Substitutions in a minibinder against fibroblast growth factor 2

The target is fibroblast growth factor 2: MAASGITSLPALPEDGGAAFPPGHFKDPKRLYCKNGGFFLRIHPDGRVDGVREKSDPHVKLQLQAEERGVVSIKGVCANRYLAMKEDGRLLASKCVTEECFFFERLESNNYNTYRSRKYSSWYVALKRTGQYKLGSKTGPGQKAILFLPMSAKS

The starting binder is a helical miniprotein of 70 residues: QRPFTQEEYNVFVDEYEDAFGPGDSGLSPEQREFRREFEAFLRAHEGGRISEREAQRMLHRFLARFRRLQ

Here is the predicted structure of the unmutated complex.
């Protein structure tokens, strides 16, 4: 990823790291939201919220590069992809659709933001109560949209 | 008057952000003034610059004013 990787950019092997391979599978992550300190959680039934317990099995996420600067976010246990709907709802879908792609950007404070590619003014966000924030209420500069990817291996 | 629990505080802040957060078209001058003052309070409280006793007094006043401005 140019400005931000799915995780960190892996060291590319021999030829000086030309292109980051699209769709390459990465080690699982937890996404820690600065607003309230919740980990993004994808439930088996597709609900999306946050929980403070890093050991919760549903905070383990797979960020997968679909192209440079664009990721999908899959709940490892739920086997569902995070989606932003046209009304700003967050839910997780069994099938990958255009609503499942997010621009991943490293911000100046070392947190990432995940901005819907289809609804490009709206961000993945968690409220201070751990509920997701409706995309239409999101915007740049909010703590709610700031996520720190953390290793979920082990 | 009973102190806010952390959960009650978080709910209030979330409700405030839903009502007066970004995209402030349609806010009255009084609502904009409330937002300015409440944001300053949040910065001071979260930065540890006011005592918990004073924060609780201010939270009760802000909640009452918030309810009137909706």
């Amino acid at each position: 990823m140019a400005a931000s990787g799915i995780t960190s950019l892996p060291a590319l092997p021999e030829d000086g790291g030309a292109a980051f391979p699209p769709g390459h599978f990465k080690d699982p992550k937890r996404l820690y939201c600065k607003n309230g300190g919740f980990f993004l959680r994808i439930h088996p039934d597709g609900r999306v919220d946050g929980v403070r317990e890093k050991s919760d099995p549903h905070v383990k996420l797979q960020l997968q590069a679909e192209e440079r600067g664009v990721v999908s976010i899959k709940g490892v246990c739920a086997n569902r992809y995070l989606a932003m709907k046209e009304d700003g709802r967050l839910l997780a879908s069994k099938c990958v659709t255009e609503e499942c792609f997010f621009f991943e950007r490293l911000e100046s404070n070392n947190y990432n933001t995940y901005r819907s590619r289809k609804y490009s003014s709206w961000y993945v966000a968690l409220k201070r109560t751990g509920q997701y924030k409706l995309g239409s209420k999101t915007g740049p500069g909010q703590k709610a949209i700031l996520f720190l990817p953390m290793s979920a291996k082990s | 008057q009973r102190p806010f629990t952390q959960e009650e505080y978080n709910v209030f802040v979330d409700e405030y952000e839903d009502a007066f957060g970004p995209g402030d078209s349609g806010l009255s001058p009084e609502q904009r003034e409330f937002r300015r003052e409440f944001e300053a309070f949040l910065r001071a409280h979260e930065g540890g610059r006011i005592s918990e006793r004073e924060a609780q007094r201010m939270l009760h006043r802000f909640l009452a004013r918030f309810r009137r401005l909706q």

The site of interest lies near the target's C-terminus. It comprises Lys127, Arg128, Thr129, Lys133, Thr138, Gly139 and Gln142 in loops, and Ser136, Lys137 and Lys143 in helical segments, which together make a polar, positively charged surface. However plausible they seem, the structures and binding effects described here are computed, not measured. Each mutant is made from the best design so far, called the parent, and is compared with it.

The first mutant combines Y9H and D14V in the binder's first helix. The starting design has no reliable placement on the target, so no contacts can be assigned to Tyr9 or Asp14. Predicted binding is about the same. The mutant cannot be placed either, so the tie says little about these positions, and the starting design remains the parent.

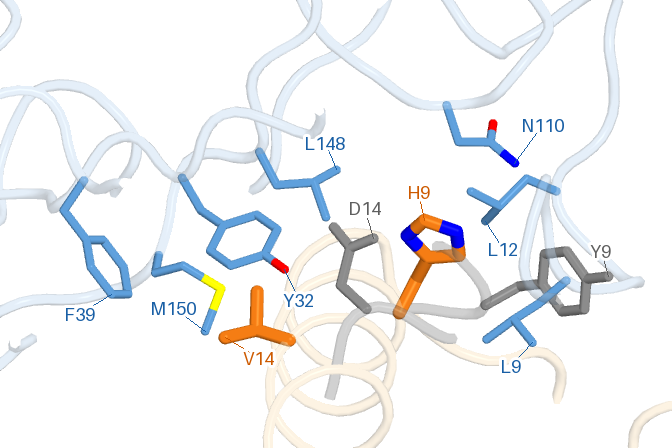
Y9H and D14V, with the old binder laid onto the new pose, old side chains in gray, new ones in orange, and target residues including Tyr32, Phe39 and Leu148 in blue. Each close-up shows one of several predicted models, with close polar atoms joined by dashes; the text goes by what most predictions agree on, which may be fewer bonds.

Q31R replaces Gln31 in the binder's second helix, again with no known contacts to go on. Predicted binding is stronger, and this mutant becomes the parent. The binder now takes up a defined position, yet Arg31 makes no lasting contact with the target, so its contacts do not explain the gain.

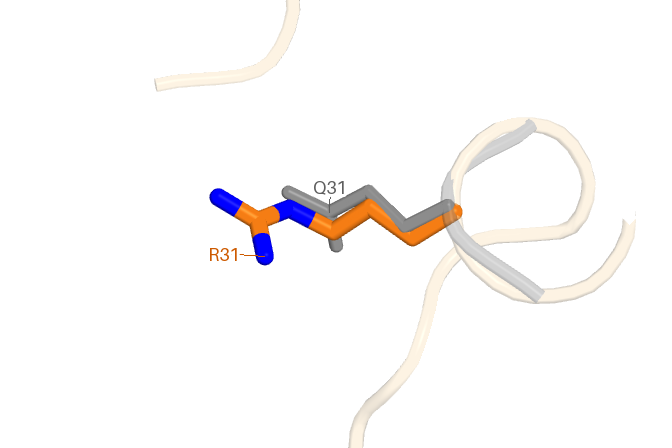
Q31R, with the old binder laid onto the new pose and no target residue near enough to draw.

In the binder's third helix, Q56G removes the side chain of Gln56, which has no regular partner on the target. The mutant is inferior by the score, and its placement becomes uncertain. Glycine makes a backbone more flexible and tends to destabilize helices, so the cost may lie in the binder's own fold.

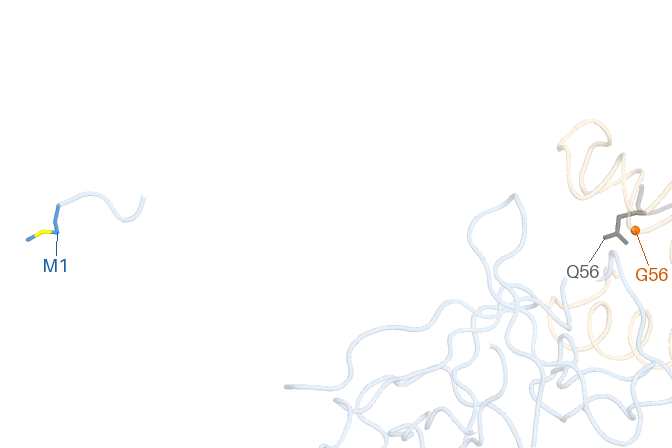
Q56G, shown with target Met1.

S25E puts a glutamate in the binder loop after the first helix, where Ser25 makes no consistent target contact. This mutant is superior by the score, and the substitution is carried forward. Glu25 has no fixed partner either. Added negative charge may suit the basic site from a distance, though no contact confirms this.

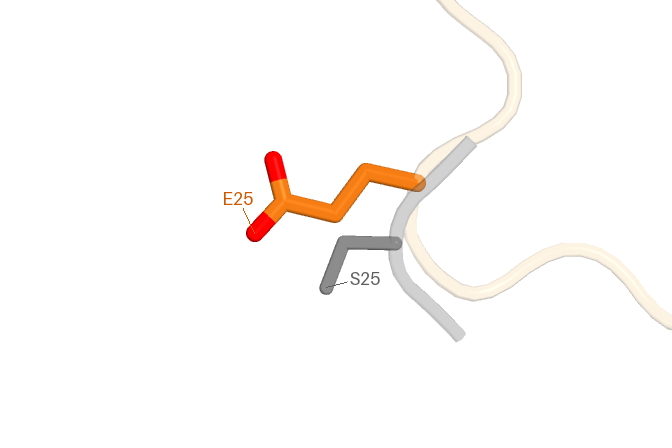
S25E, with no target residue close enough to show.

N10S shortens Asn10, a residue of the binder's first helix that rests against target Arg128. Predicted binding is much weaker. Ser10 still lies against the same arginine, so the contact alone does not account for the loss. Perhaps the smaller serine covers less of that long side chain.

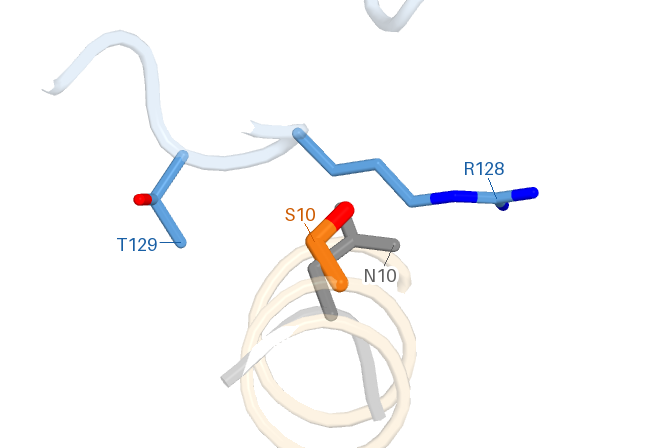
N10S beside target Arg128 and Thr129.

Binder Glu46, in the second helix, forms a salt bridge with target Arg128, and E46D keeps its charge while removing one methylene group. The result is far inferior by the score, with no dependable binding position. A likely reading is that charge is not enough here: the carboxylate needs the reach of glutamate.

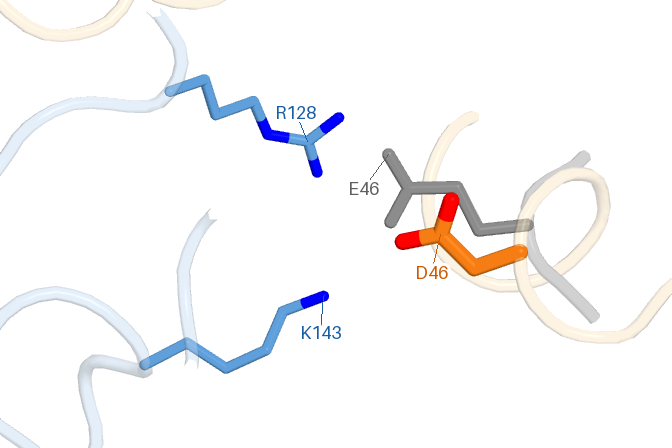
E46D with target Arg128 and Lys143.

D18P places a proline in the binder's first helix, where Asp18 makes a salt bridge with target Lys127 and a backbone hydrogen bond to target Lys137. Predicted binding becomes much weaker, and the complex is no longer well defined. Proline has no charge, lacks a backbone NH and distorts helices, so it probably disturbs both the pairing and the local shape.

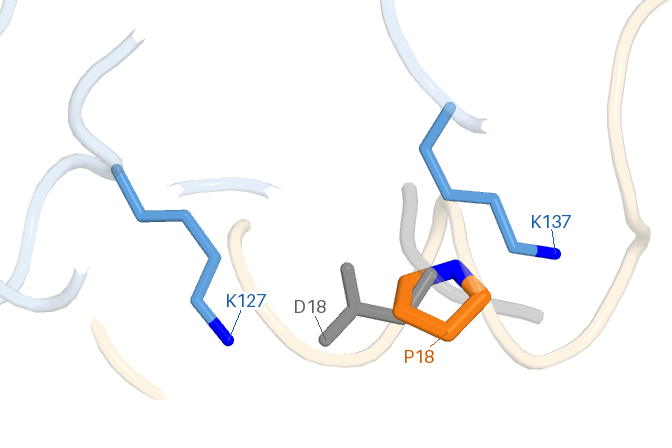
D18P laid onto the parent's pose, with target Lys127 and Lys137.

E46W returns to binder Glu46, exchanging the partner of target Arg128 for a large aromatic residue. By the score this mutant is far inferior, and it has no settled position. Tryptophan can stack against arginine but cannot form a salt bridge. Together with E46D, this suggests that the position needs both negative charge and length.

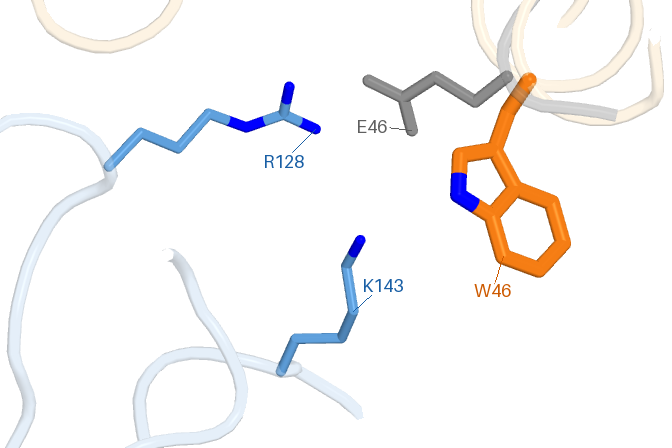
E46W overlaid on the parent's pose, near target Arg128 and Lys143.

Y9E introduces an acid at binder Tyr9, which only grazes target Arg128. Predicted binding is weaker. Glu9 finds no stable contact, so an acid near an arginine does not guarantee a salt bridge. The tyrosine ring may contribute through its light contact or by supporting the binder's fold.

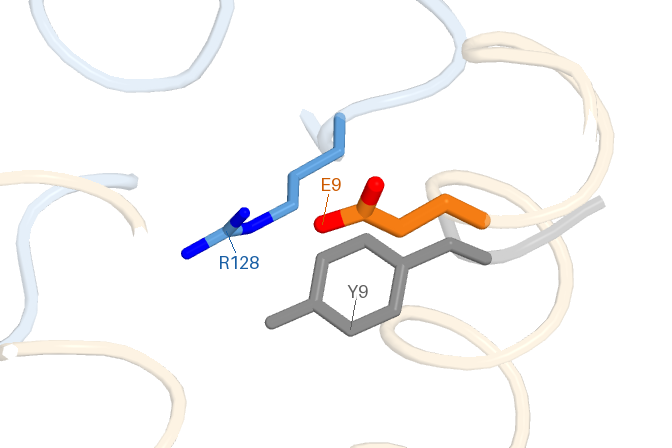
Y9E, shown with target Arg128.

V11H and D14W enlarge two residues of the binder's first helix. Val11 just brushes target Thr129. Asp14 sits against target Lys127 and Arg128, hydrogen-bonds to the backbone of Arg128 and Thr129, and makes another hydrogen bond to Thr129. The pair gives much weaker predicted binding and no trustworthy placement. Tryptophan cannot accept hydrogen bonds as a carboxylate does, which makes D14W the likelier cause, but the two effects are not separated.

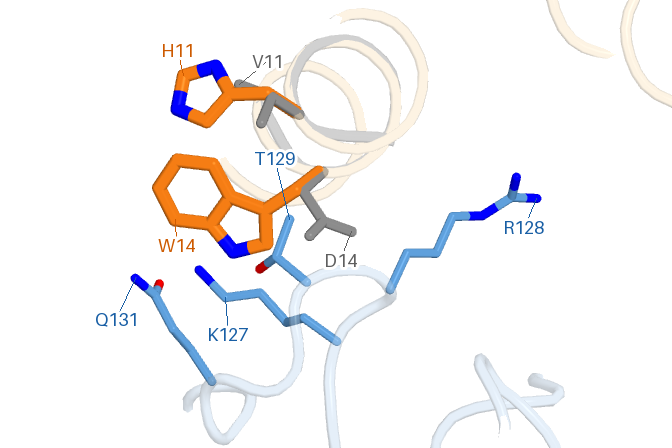
V11H and D14W laid onto the parent's pose, with target Lys127, Arg128, Thr129 and Gln131.

P22T changes the binder loop residue Pro22, which lies against target Lys137. The mutant is far inferior by the score, and where it would bind is unclear. Proline restricts the backbone and offers a nonpolar ring to the hydrocarbon part of a lysine, and threonine may do neither job as well.

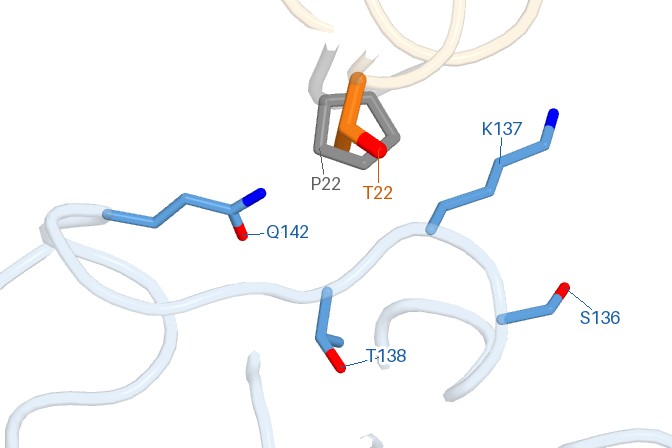
P22T with target Ser136, Lys137, Thr138 and Gln142.

P22M puts a long, flexible, nonpolar side chain in place of the same proline beside target Lys137. Predicted binding is again much weaker, with no reliable placement. Since neither a polar nor a hydrophobic replacement serves, proline's shape and rigidity seem to be what matter.

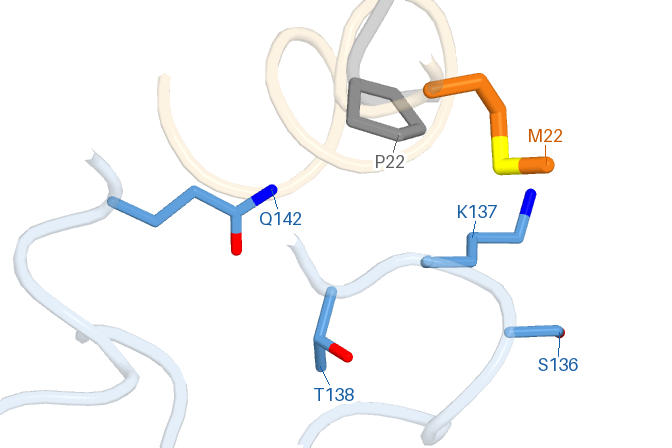
P22M near target Ser136, Lys137, Thr138 and Gln142.

E39D and L42I are conservative substitutions in the binder's second helix, where neither Glu39 nor Leu42 keeps contact with the target. Predicted binding is stronger, and both pass into the new parent. Asp39 still has no partner, while Ile42 lightly touches target Arg128. That touch might help seat the arginine, but the gain cannot be assigned to either substitution alone.

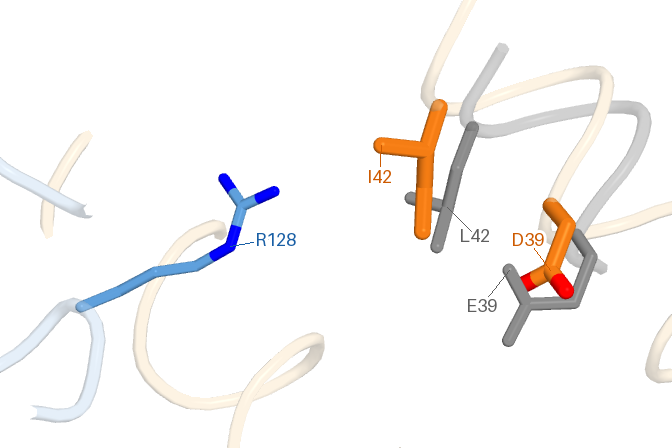
E39D and L42I, shown with target Arg128.

V11T and E17Q alter binder Val11, in marginal contact with target Thr129, and binder Glu17, which forms a salt bridge with target Lys133. This combination is far inferior by the score and leaves the binding position unresolved. Glutamine has roughly the shape of glutamate without the charge, so the lost salt bridge is a plausible cause, although Thr11 may also contribute.

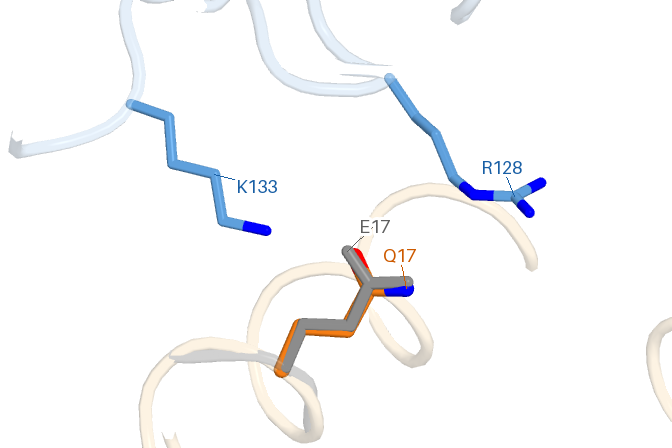
E17Q laid onto the parent's pose, with target Arg128 and Lys133.

D14A trims binder Asp14 to a methyl side chain where it meets target Lys127 and hydrogen-bonds to target Arg128 and Thr129. Much weaker predicted binding follows, and the binder loses its defined position. This mutant isolates position 14. Because alanine is comfortable in a helix, the loss most likely reflects the missing carboxylate and its hold on the target loop.

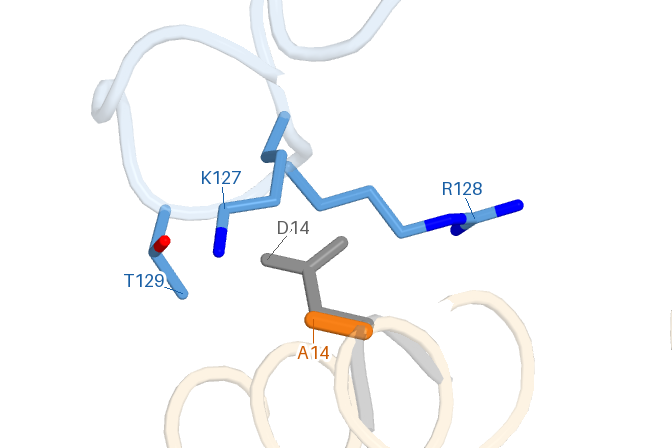
D14A overlaid on the parent's pose, with target Lys127, Arg128 and Thr129.

V11L and I42Y add bulk at two glancing contacts, binder Val11 by target Thr129 and binder Ile42 by target Arg128. By the score, the mutant is far inferior, and no convincing complex emerges. There may be little room for larger side chains beside this target loop, but either substitution could be responsible.

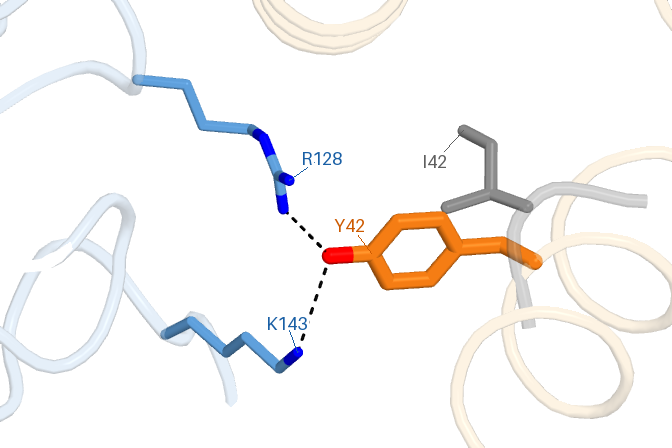
I42Y with target Arg128 and Lys143.

G23N gives a side chain to Gly23, a binder loop residue with no persistent target contact. Predicted binding is stronger, so the mutant becomes the parent. Asn23 makes no regular contact either. Replacing glycine may steady the loop next to binder Pro22, though the contacts at position 23 offer no explanation.

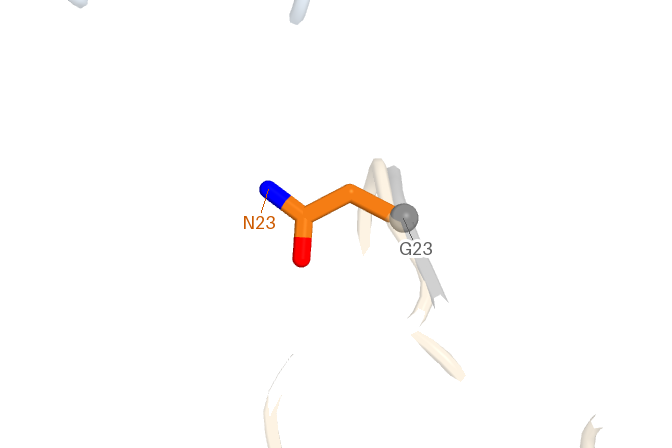
G23N, with no target residue within drawing range.

D14E lengthens the binder aspartate that hydrogen-bonds to target Arg128 and Thr129, while E17I replaces the binder glutamate paired with target Lys133. Together they make predicted binding much weaker and the placement doubtful. Glu14 may be too long for the hydrogen-bond geometry, and Ile17 cannot form a salt bridge, but their shares of the loss are unknown.

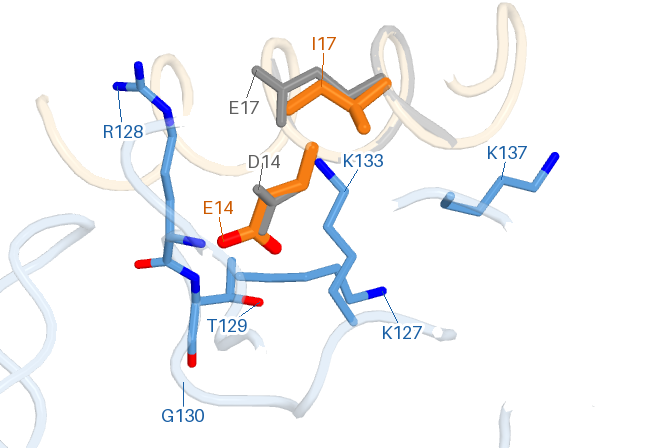
D14E and E17I laid onto the parent's pose, with target residues including Lys127, Arg128, Thr129 and Lys133.

V13M replaces Val13, which lies against target Arg128 from the binder's first helix. The mutant is inferior by the score and is not kept. Met13 maintains the contact, so the reason is uncertain, but compact valine may fit more neatly than flexible methionine.

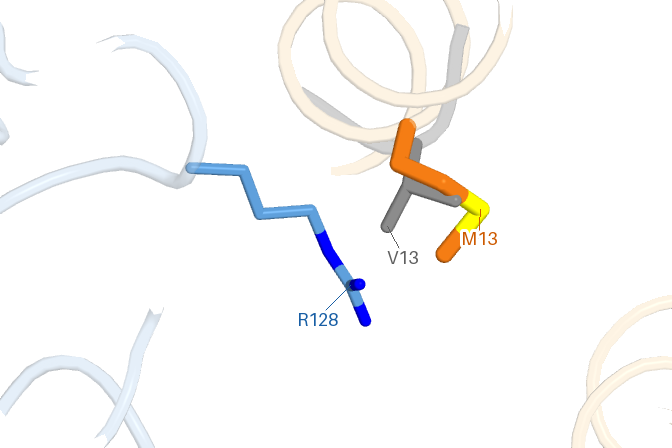
V13M beside target Arg128.

The best design overall carries S25E, G23N, Q31R, E39D and L42I, and its predicted binding is much stronger than that of the start, with a confidently modelled interface. Its sequence is: QRPFTQEEYNVFVDEYEDAFGPNDEGLSPERREFRREFDAFIRAHEGGRISEREAQRMLHRFLARFRRLQ

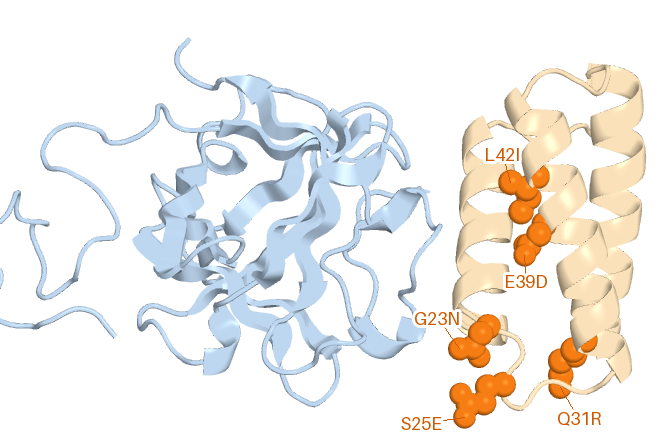
The whole final complex, with the target in pale blue, the binder in pale orange, and side chains that differ from the start as orange spheres.

For this target, the predictions favor precisely placed acids facing the basic site. On the binder's first helix, Asp14 hydrogen-bonds to the target loop at Arg128 and Thr129, Glu17 pairs with target Lys133, and Asp18 pairs with target Lys127 and makes a backbone hydrogen bond to Lys137. From the second helix, Glu46 bridges to both Arg128 and Lys143 of the target in the final design. The evidence is clearest for Asp14 and Glu46, since Glu17 is changed only in double mutants and Asp18 only to proline.

Around these acids, the predictions favor compact packing, with binder Asn10 and Val13 against target Arg128 and a rigid binder Pro22 against target Lys137 and Thr138. They disfavor removing or shortening the interface acids, resizing the residues that flank the target arginine, replacing the loop proline, and putting glycine or proline into a helix. All the main contact residues are already present in the starting sequence, so the predictions favor preserving that set and seeking gains at its edges, in the adjoining loop and in the supporting helix.